Reading changes to a minibinder for a SUN domain-containing protein

The starting design is an 89-residue minibinder modelled against SUN domain-containing protein 2-like from Neopterygii. All structures and binding effects here are predictions, not measurements.

Target sequence: MHPGKCWAFSGSQGFLTIALSLPVRVTHVTLEHIPKSLSPTGRIDSAPREFAVYGLSGFDEQEEGKFLGRFTYNSDGEPIQTFELPDSVKDVYRAVQLRVLSNWGNPEYSCVYRFRVHGQPLPH

Starting design: QKFIEFELYYDPDDKLVIKLKVNDNEYTIIIDKKKEVTAYDKDGTKAKLLEKKIDSKDKKTFDFEFESGSKLEVTIDKNLNKISLKLHQ

The predicted pose of the binder on its target:
């Protein structure tokens, strides 16, 4: 069984932007990769290693975005890992961009099985 | 407590699934390999597709109406690297 149940990025780097019409106060993000025990090869070297999250005003790819944090997905940790943003950047954004920066050793691709964003709609 | 949550993953049939939760309302958006989009409410009732548009940049927009009367506009780019969800309740 190949890992076709993932968002695959060619090489070790990639990005994904999700925009909402509702402003969202973003608090946490979650990444999931399959455990080694469920990997067809017995390896998870395609798992993201370092990734960054940016807050954006919308669809405009020319926008640099607000840096929200850089995190490490622990290949020896639980399959589902949740990361809290620093309090200083818990603000309102209309889009969230995931940037995968490295993986755990796969030279061909990186895999994201699930990406989740947690937040609150506009406060008040 | 008010909250919003969204997540993306591929199902076993290699369709992209997006779950959107806004307070007590839940929506499931499914994008197949041909980049055709369907949407479902919390109960699994399929939303009615009101309109589909493709612009000059190959951006696709799908306008849905749920049984509740809520409307959802889904926009996807050519490469499926950017997705917009515009919910009107």
């Amino acid at each position: 069984m190949h890992p076709g149940k993932c968002w695959a990025f060619s090489g070790s780097q990639g990005f994904l932007t999700i925009a909402l019409s509702l402003p969202v106060r973003v608090t946490h993000v979650t990444l999931e990769h399959i455990p080694k025990s469920l990997s067809p090869t017995g390896r998870i070297d395609s798992a993201p290693r370092e990734f960054a999250v940016y807050g954006l005003s919308g669809f405009d790819e020319q926008e640099e975005g607000k840096f929200l944090g850089r995190f490490t997905y622990n290949s020896d940790g639980e399959p589902i890992q949740t990361f809290e943003l620093p309090d200083s950047v818990k603000d309102v954004y209309r889009a969230v961009q995931l940037r995968v920066l490295s993986n755990w050793g796969n030279p061909e691709y990186s895999c994201v099985y699930r990406f989740r964003v947690h937040g609150q709609p506009l406060p008040h | 407590q008010k909250f919003i949550e969204f997540e993306l993953y591929y199902d076993p049939d290699d369709k992209l699934v997006i779950k959107l939760k806004v307070n007590d309302n839940e929506y499931t958006i499914i994008i197949d390999k041909k980049k055709e989009v369907t949407a479902y409410d919390k109960d699994g009732t399929k939303a009615k597709l009101l309109e589909k548009k493709i612009d000059s940049k190959d951006k696709k927009t799908f306008d849905f109406e749920f049984e509740s009367g809520s409307k959802l506009e889904v926009t996807i780019d050519k490469n499926l690297n950017k997705i917009s969800l515009k919910l009107h309740q």

Two binder strands pair with the target through backbone hydrogen bonds: strand 1 along target F115 to G119, and strand 8 along target T17 to S21. Binder I4, F6, L8 and I83 cover a hydrophobic surface that includes target W7, I18, L20 and V24, while binder E7 forms salt bridges with target R114 and R116.

Each variant is compared with the reference, the best design so far, and its changes are kept only if it becomes the new reference. Changes always refer to binder positions.

What does Q1V/E7M/L85Q do? Binder Q1 grazes target Q120, E7 bridges the two arginines, and L85 packs on target L20 while its backbone bonds to A19 and S21.

Result: The variant ranks far lower. Binder V1 reaches target L22 and P121, but M7 forms no salt bridges, and Q85 loses the L20 packing and the S21 bond. Removing a charge pair and putting a polar group on a hydrophobic surface could both contribute.

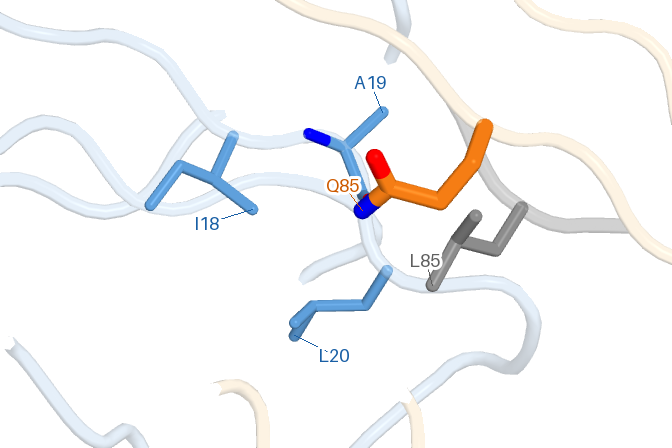
L85Q beside target I18, A19 and L20, with the old side chain gray, the new one orange and target residues blue. Here and below, any dashes link polar atoms that lie close in one sampled model; some don't hold up in repeat predictions, and the text doesn't count them.

How does K2N/E5M/Y10F compare? Binder K2, in a loop, touches target P121. On strand 1, E5 contacts target R116 and hydrogen bonds to H118, and Y10 lies on target K5, C6 and W7.

Result: It ranks far higher and becomes the reference. Binder N2 hydrogen bonds to target H28, and F10 keeps the tyrosine's contacts. Binder M5 packs on target V24 and G119 and pairs with the V117 backbone, suggesting that the start of the strand has slipped to place methionine on hydrophobic surface. No single change can be credited.

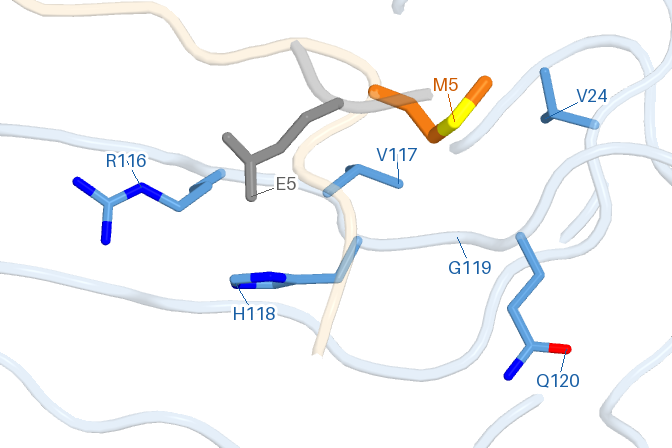
E5M with target V24 and R116 through Q120.

What follows from Y9K/K59H/L80Y? Binder Y9 rests on target R114, K59 on strand 6 forms a salt bridge with target E61, and loop residue L80 brushes target W7 and L16.

Result: The combination is predicted to be deleterious. Binder K9 puts a positive charge near target R114, H59 gives up the salt bridge, and Y80 remains peripheral. Less favorable electrostatics is a plausible cause.

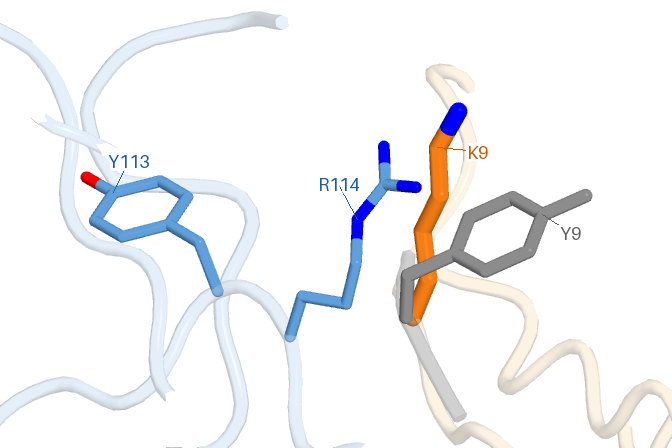
Y9K near target Y113 and R114.

What about I4L alone? In the current reference, binder I4 lies against target R116 and H118.

Result: This variant ranks higher and is the new reference. Binder L4 packs on target L20, L22, V24 and P121 and bonds to the G119 backbone, much as I4 did in the starting design. Leucine, which branches farther from the backbone, may settle more readily into this hydrophobic patch.

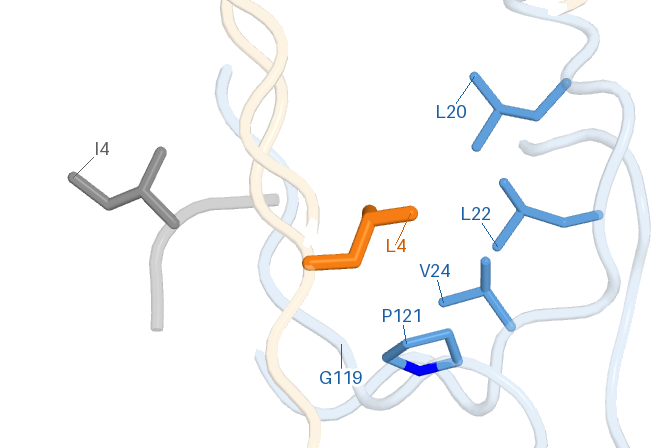
I4L with target L20, L22, V24, G119 and P121, the old binder laid onto the new pose.

How does E7D fare? Binder E7 pairs its charge with target R114 and R116.

Result: The variant ranks lower. Binder D7 retains both salt bridges, so the contacts do not explain the drop.

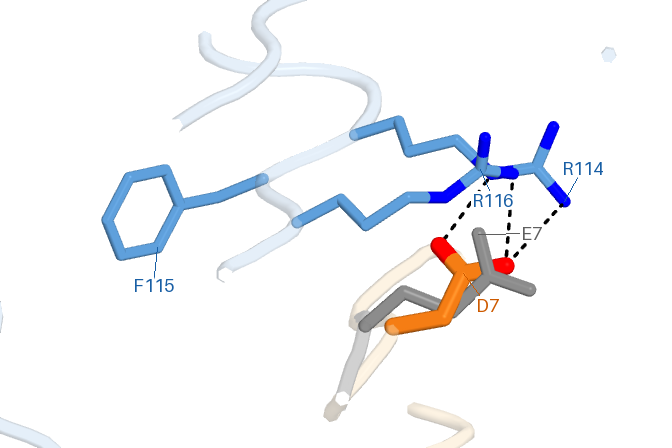
E7D beside target R114, F115 and R116.

What is the effect of M5I/I83F? Binder M5 now lies on target R116 and H118, while I83 packs on target I18 and pairs with the T17 and A19 backbone.

Result: The pair is predicted to be neutral. Binder I5 moves to target V24 and V117 through Q120, and F83 adds target L16. The new packing may merely replace what the rearrangement gives up.

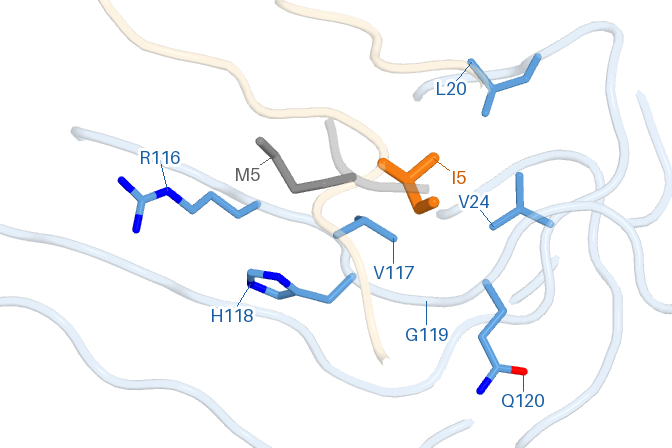
M5I with target L20, V24 and R116 through Q120.

Where does F10M rank? The ring of binder F10 covers target K5, C6 and W7.

Result: It ranks about level with the reference. Binder M10 touches the same residues, suggesting that a long hydrophobic side chain can stand in for the ring.

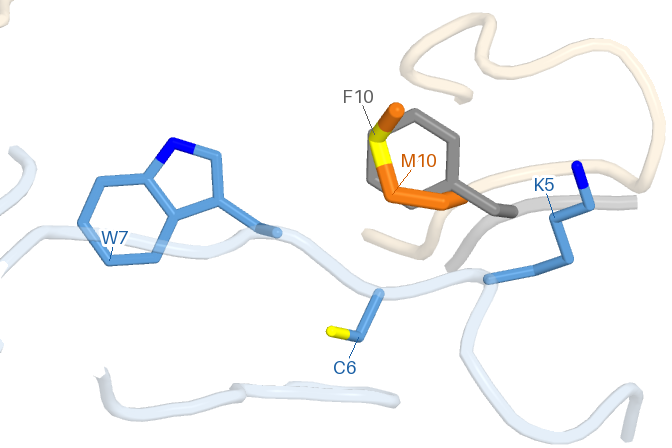
F10M against target K5, C6 and W7.

What does F6L/F10A do? Binder F6 packs on target I18, L20 and V117, and F10 on target K5, C6 and W7.

Result: Together the changes are predicted to be deleterious. Binder L6 loses its packing on target V117 but keeps the backbone bond, and A10 reaches only target C6. The smaller side chains probably leave hydrophobic surface uncovered, though this variant cannot separate their effects.

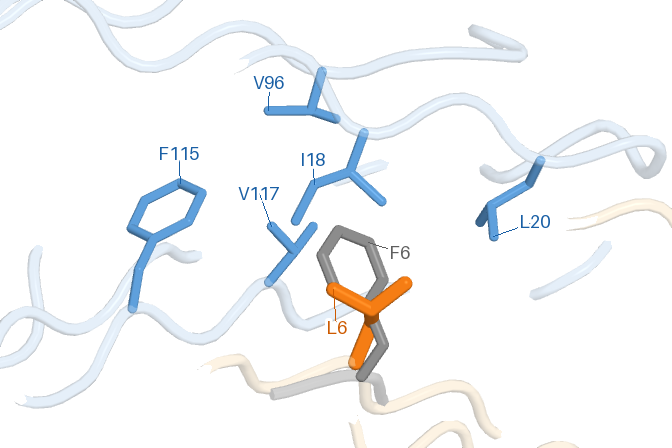
F6L among target I18, L20, V96, F115 and V117.

How does N2L/K82G compare? Binder N2 currently touches target P121, and K82 on strand 8 lies on target T17.

Result: It ranks lower. The pose shifts, with binder L2 on target H28 and H118 and G82 only skimming target F15. Binder N81 loses its backbone bond to target T17, and F10 leaves target W7. Glycine favors strands poorly and may loosen the pairing, but it is not tested alone.

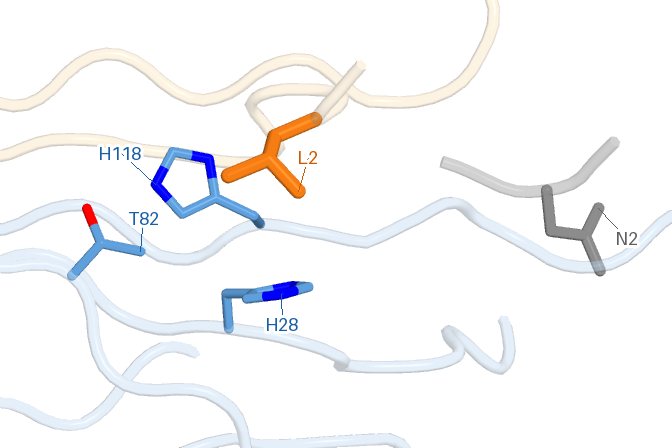
N2L with target H28, T82 and H118, the old binder laid onto the new pose.

What comes of Y9E/L85F? Binder Y9 packs on target R114, and L85 on target L20.

Result: The variant ranks below the reference, although binder E9 gains a salt bridge with target R114. Binder F85 keeps its backbone bonds but packs on target I18 in place of L20. The ring may fit poorly, or the tyrosine's packing may be worth more than the charge pair.

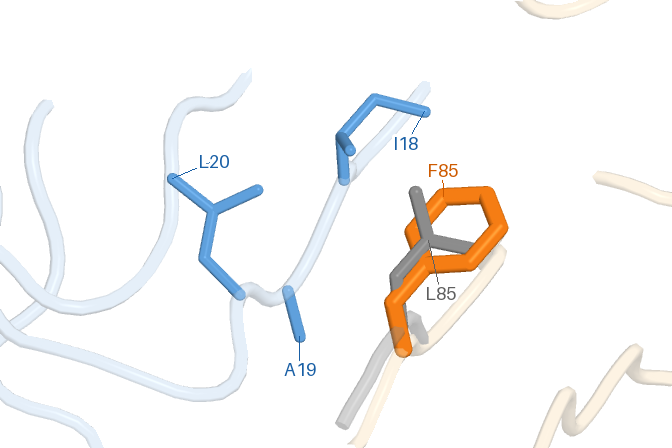
L85F beside target I18, A19 and L20.

What about P12K/K86D? Binder P12, in a loop, hardly contacts target K5, and K86 on strand 8 rests on target S21.

Result: The pair is predicted to be beneficial and becomes the reference. The backbone of binder K12 hydrogen bonds to target H2, D86 stays on target S21, and binder K82 gains a salt bridge with target E61. Replacing proline frees a backbone NH and relaxes the loop, which may help it reach the target, but either change could be responsible.

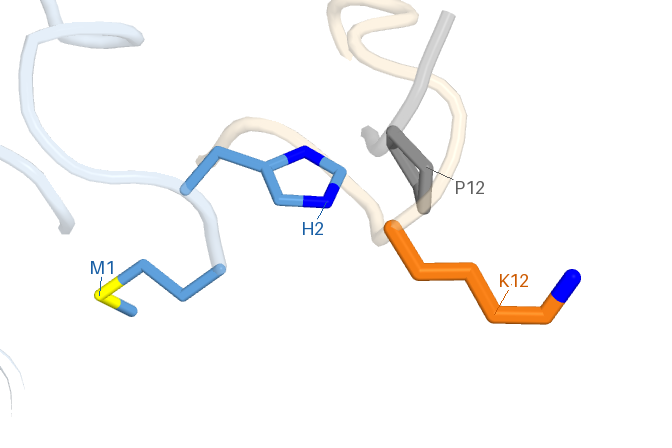
P12K near target M1 and H2.

How does F3Y/F6V fare? Binder F3 lightly touches target H118, G119 and P121, while F6 sits on target I18, L20 and V117.

Result: The ranking is essentially unchanged. Binder Y3 stays marginal, and V6 loses target L20 but holds I18, V117 and the backbone bond. Valine suits strands, which may offset its smaller size.

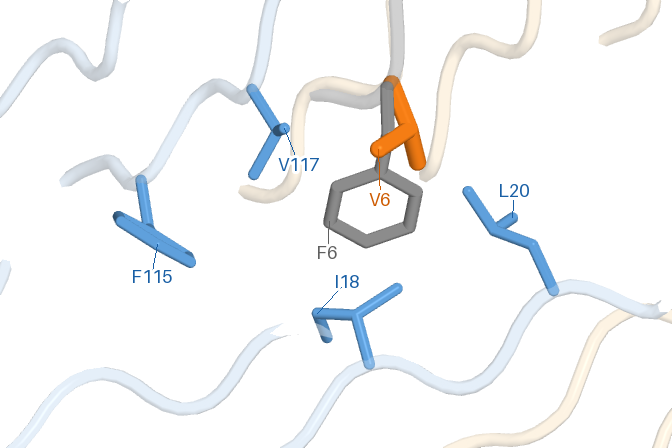
F6V with target I18, L20, F115 and V117.

What does E7D do in this reference, which now carries P12K/K86D? Binder E7 still packs on and forms salt bridges with target R114 and R116.

Result: Here it is predicted to be neutral. Binder D7 keeps both salt bridges but packs only on target R116. Given the earlier drop, the cost of the shorter acid seems uncertain or dependent on context.

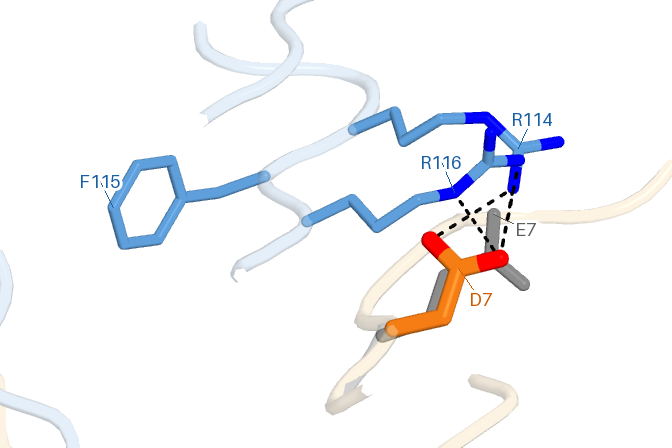
E7D with target R114, F115 and R116.

What is the effect of F6L/D14Y/L20I? Binder F6 contacts target I18, L20 and V117. On strand 2, binder D14 hydrogen bonds to target H2 and touches K5, while binder L20 just grazes target L20.

Result: The variant ranks about the same. Binder L6 again loses packing on target V117, Y14 trades the H2 bond for one to the target C6 backbone, and I20 makes no lasting contact. Leucine seems tolerable at position 6, hinting that F10A drove the earlier loss, although compensation here is possible.

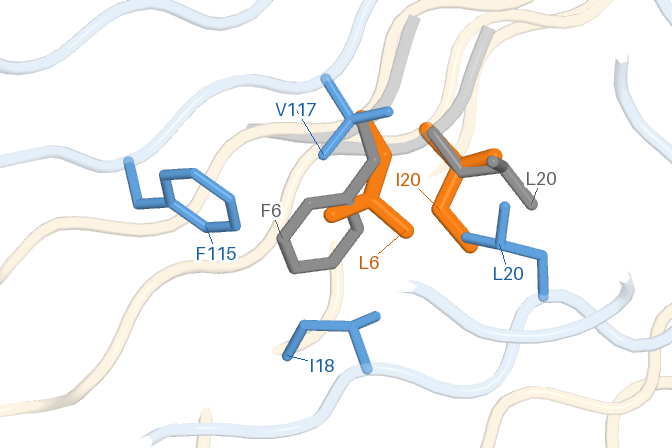
F6L and L20I with target I18, L20, F115 and V117.

Where does F6V rank by itself? Binder F6 spans target I18, L20 and V117.

Result: The change is predicted to be neutral. Binder V6 gives up target L20 while keeping its other contacts, so this site appears not to need an aromatic ring.

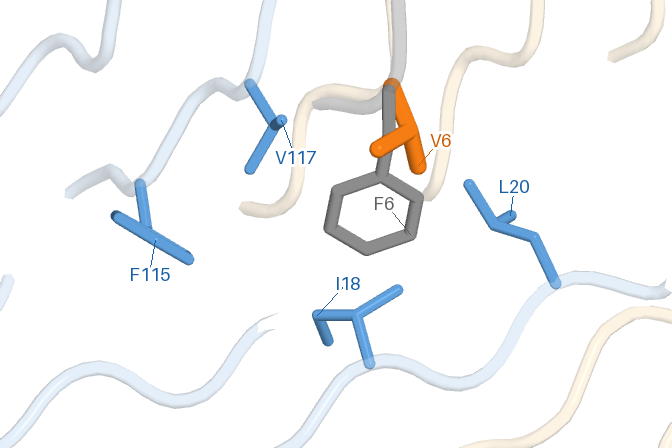
F6V among target I18, L20, F115 and V117.

How does L8F/I83V/L87K compare? Binder L8 and I83 both pack on target W7, and the backbone of L87 hydrogen bonds to target S21.

Result: It ranks lower. Binder F8 adds packing on target L16, V112 and F115, but V83 exchanges target W7 for I18, and K87 loses the S21 bond. Binder L4 also leaves target L20, L22 and V24. These losses plausibly outweigh the larger ring's contacts.

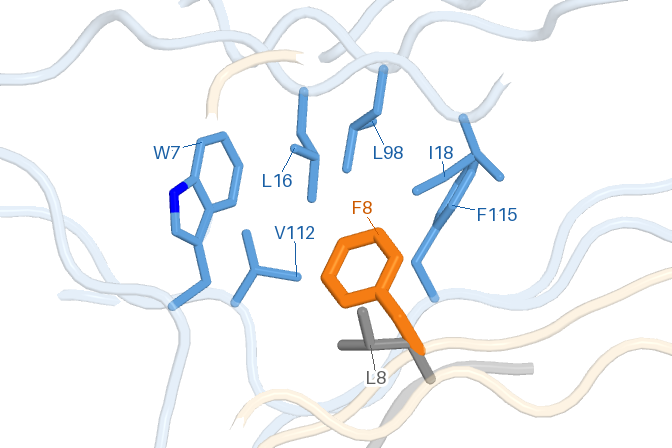
L8F with target W7, L16, I18, L98, V112 and F115.

The best design overall carries K2N/I4L/E5M/Y10F/P12K/K86D. It ranks far higher than the starting design, and its interface is predicted with confidence.

Final design: QNFLMFELYFDKDDKLVIKLKVNDNEYTIIIDKKKEVTAYDKDGTKAKLLEKKIDSKDKKTFDFEFESGSKLEVTIDKNLNKISLDLHQ

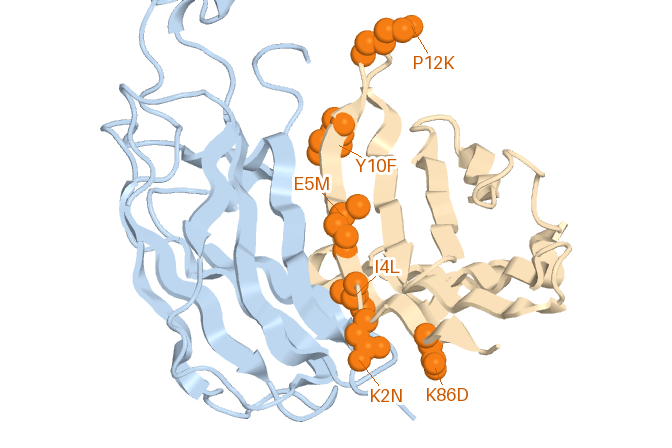
The final complex, with the target pale blue, the binder pale orange and side chains that differ from the start as orange spheres.

For this target, the predictions favor a binder that pairs with both strand edges, through positions 4, 6 and 8 on one side and 81, 83, 85 and 87 on the other. Hydrophobic side chains fill the space between: leucine at 4 for the target's L20, L22, V24 and P121 patch, phenylalanine or valine at 6 over target I18 and V117, and L8 and I83 against target W7. Position 10 suits a sizeable hydrophobic residue, either phenylalanine or methionine.

Facing the target's arginines, the favored design has an acid at 7, with glutamate the safer choice, flanked by M5 and Y9. Its K12 backbone and D14 bond to target H2, and its K82 pairs with target E61.

The predictions caution against removing the charge at 7, placing lysine beside target R114, shrinking position 10 to alanine, putting glycine in strand 8, or replacing L85 with glutamine or phenylalanine. Each of these comes from a variant with several changes, so the individual blame is an inference.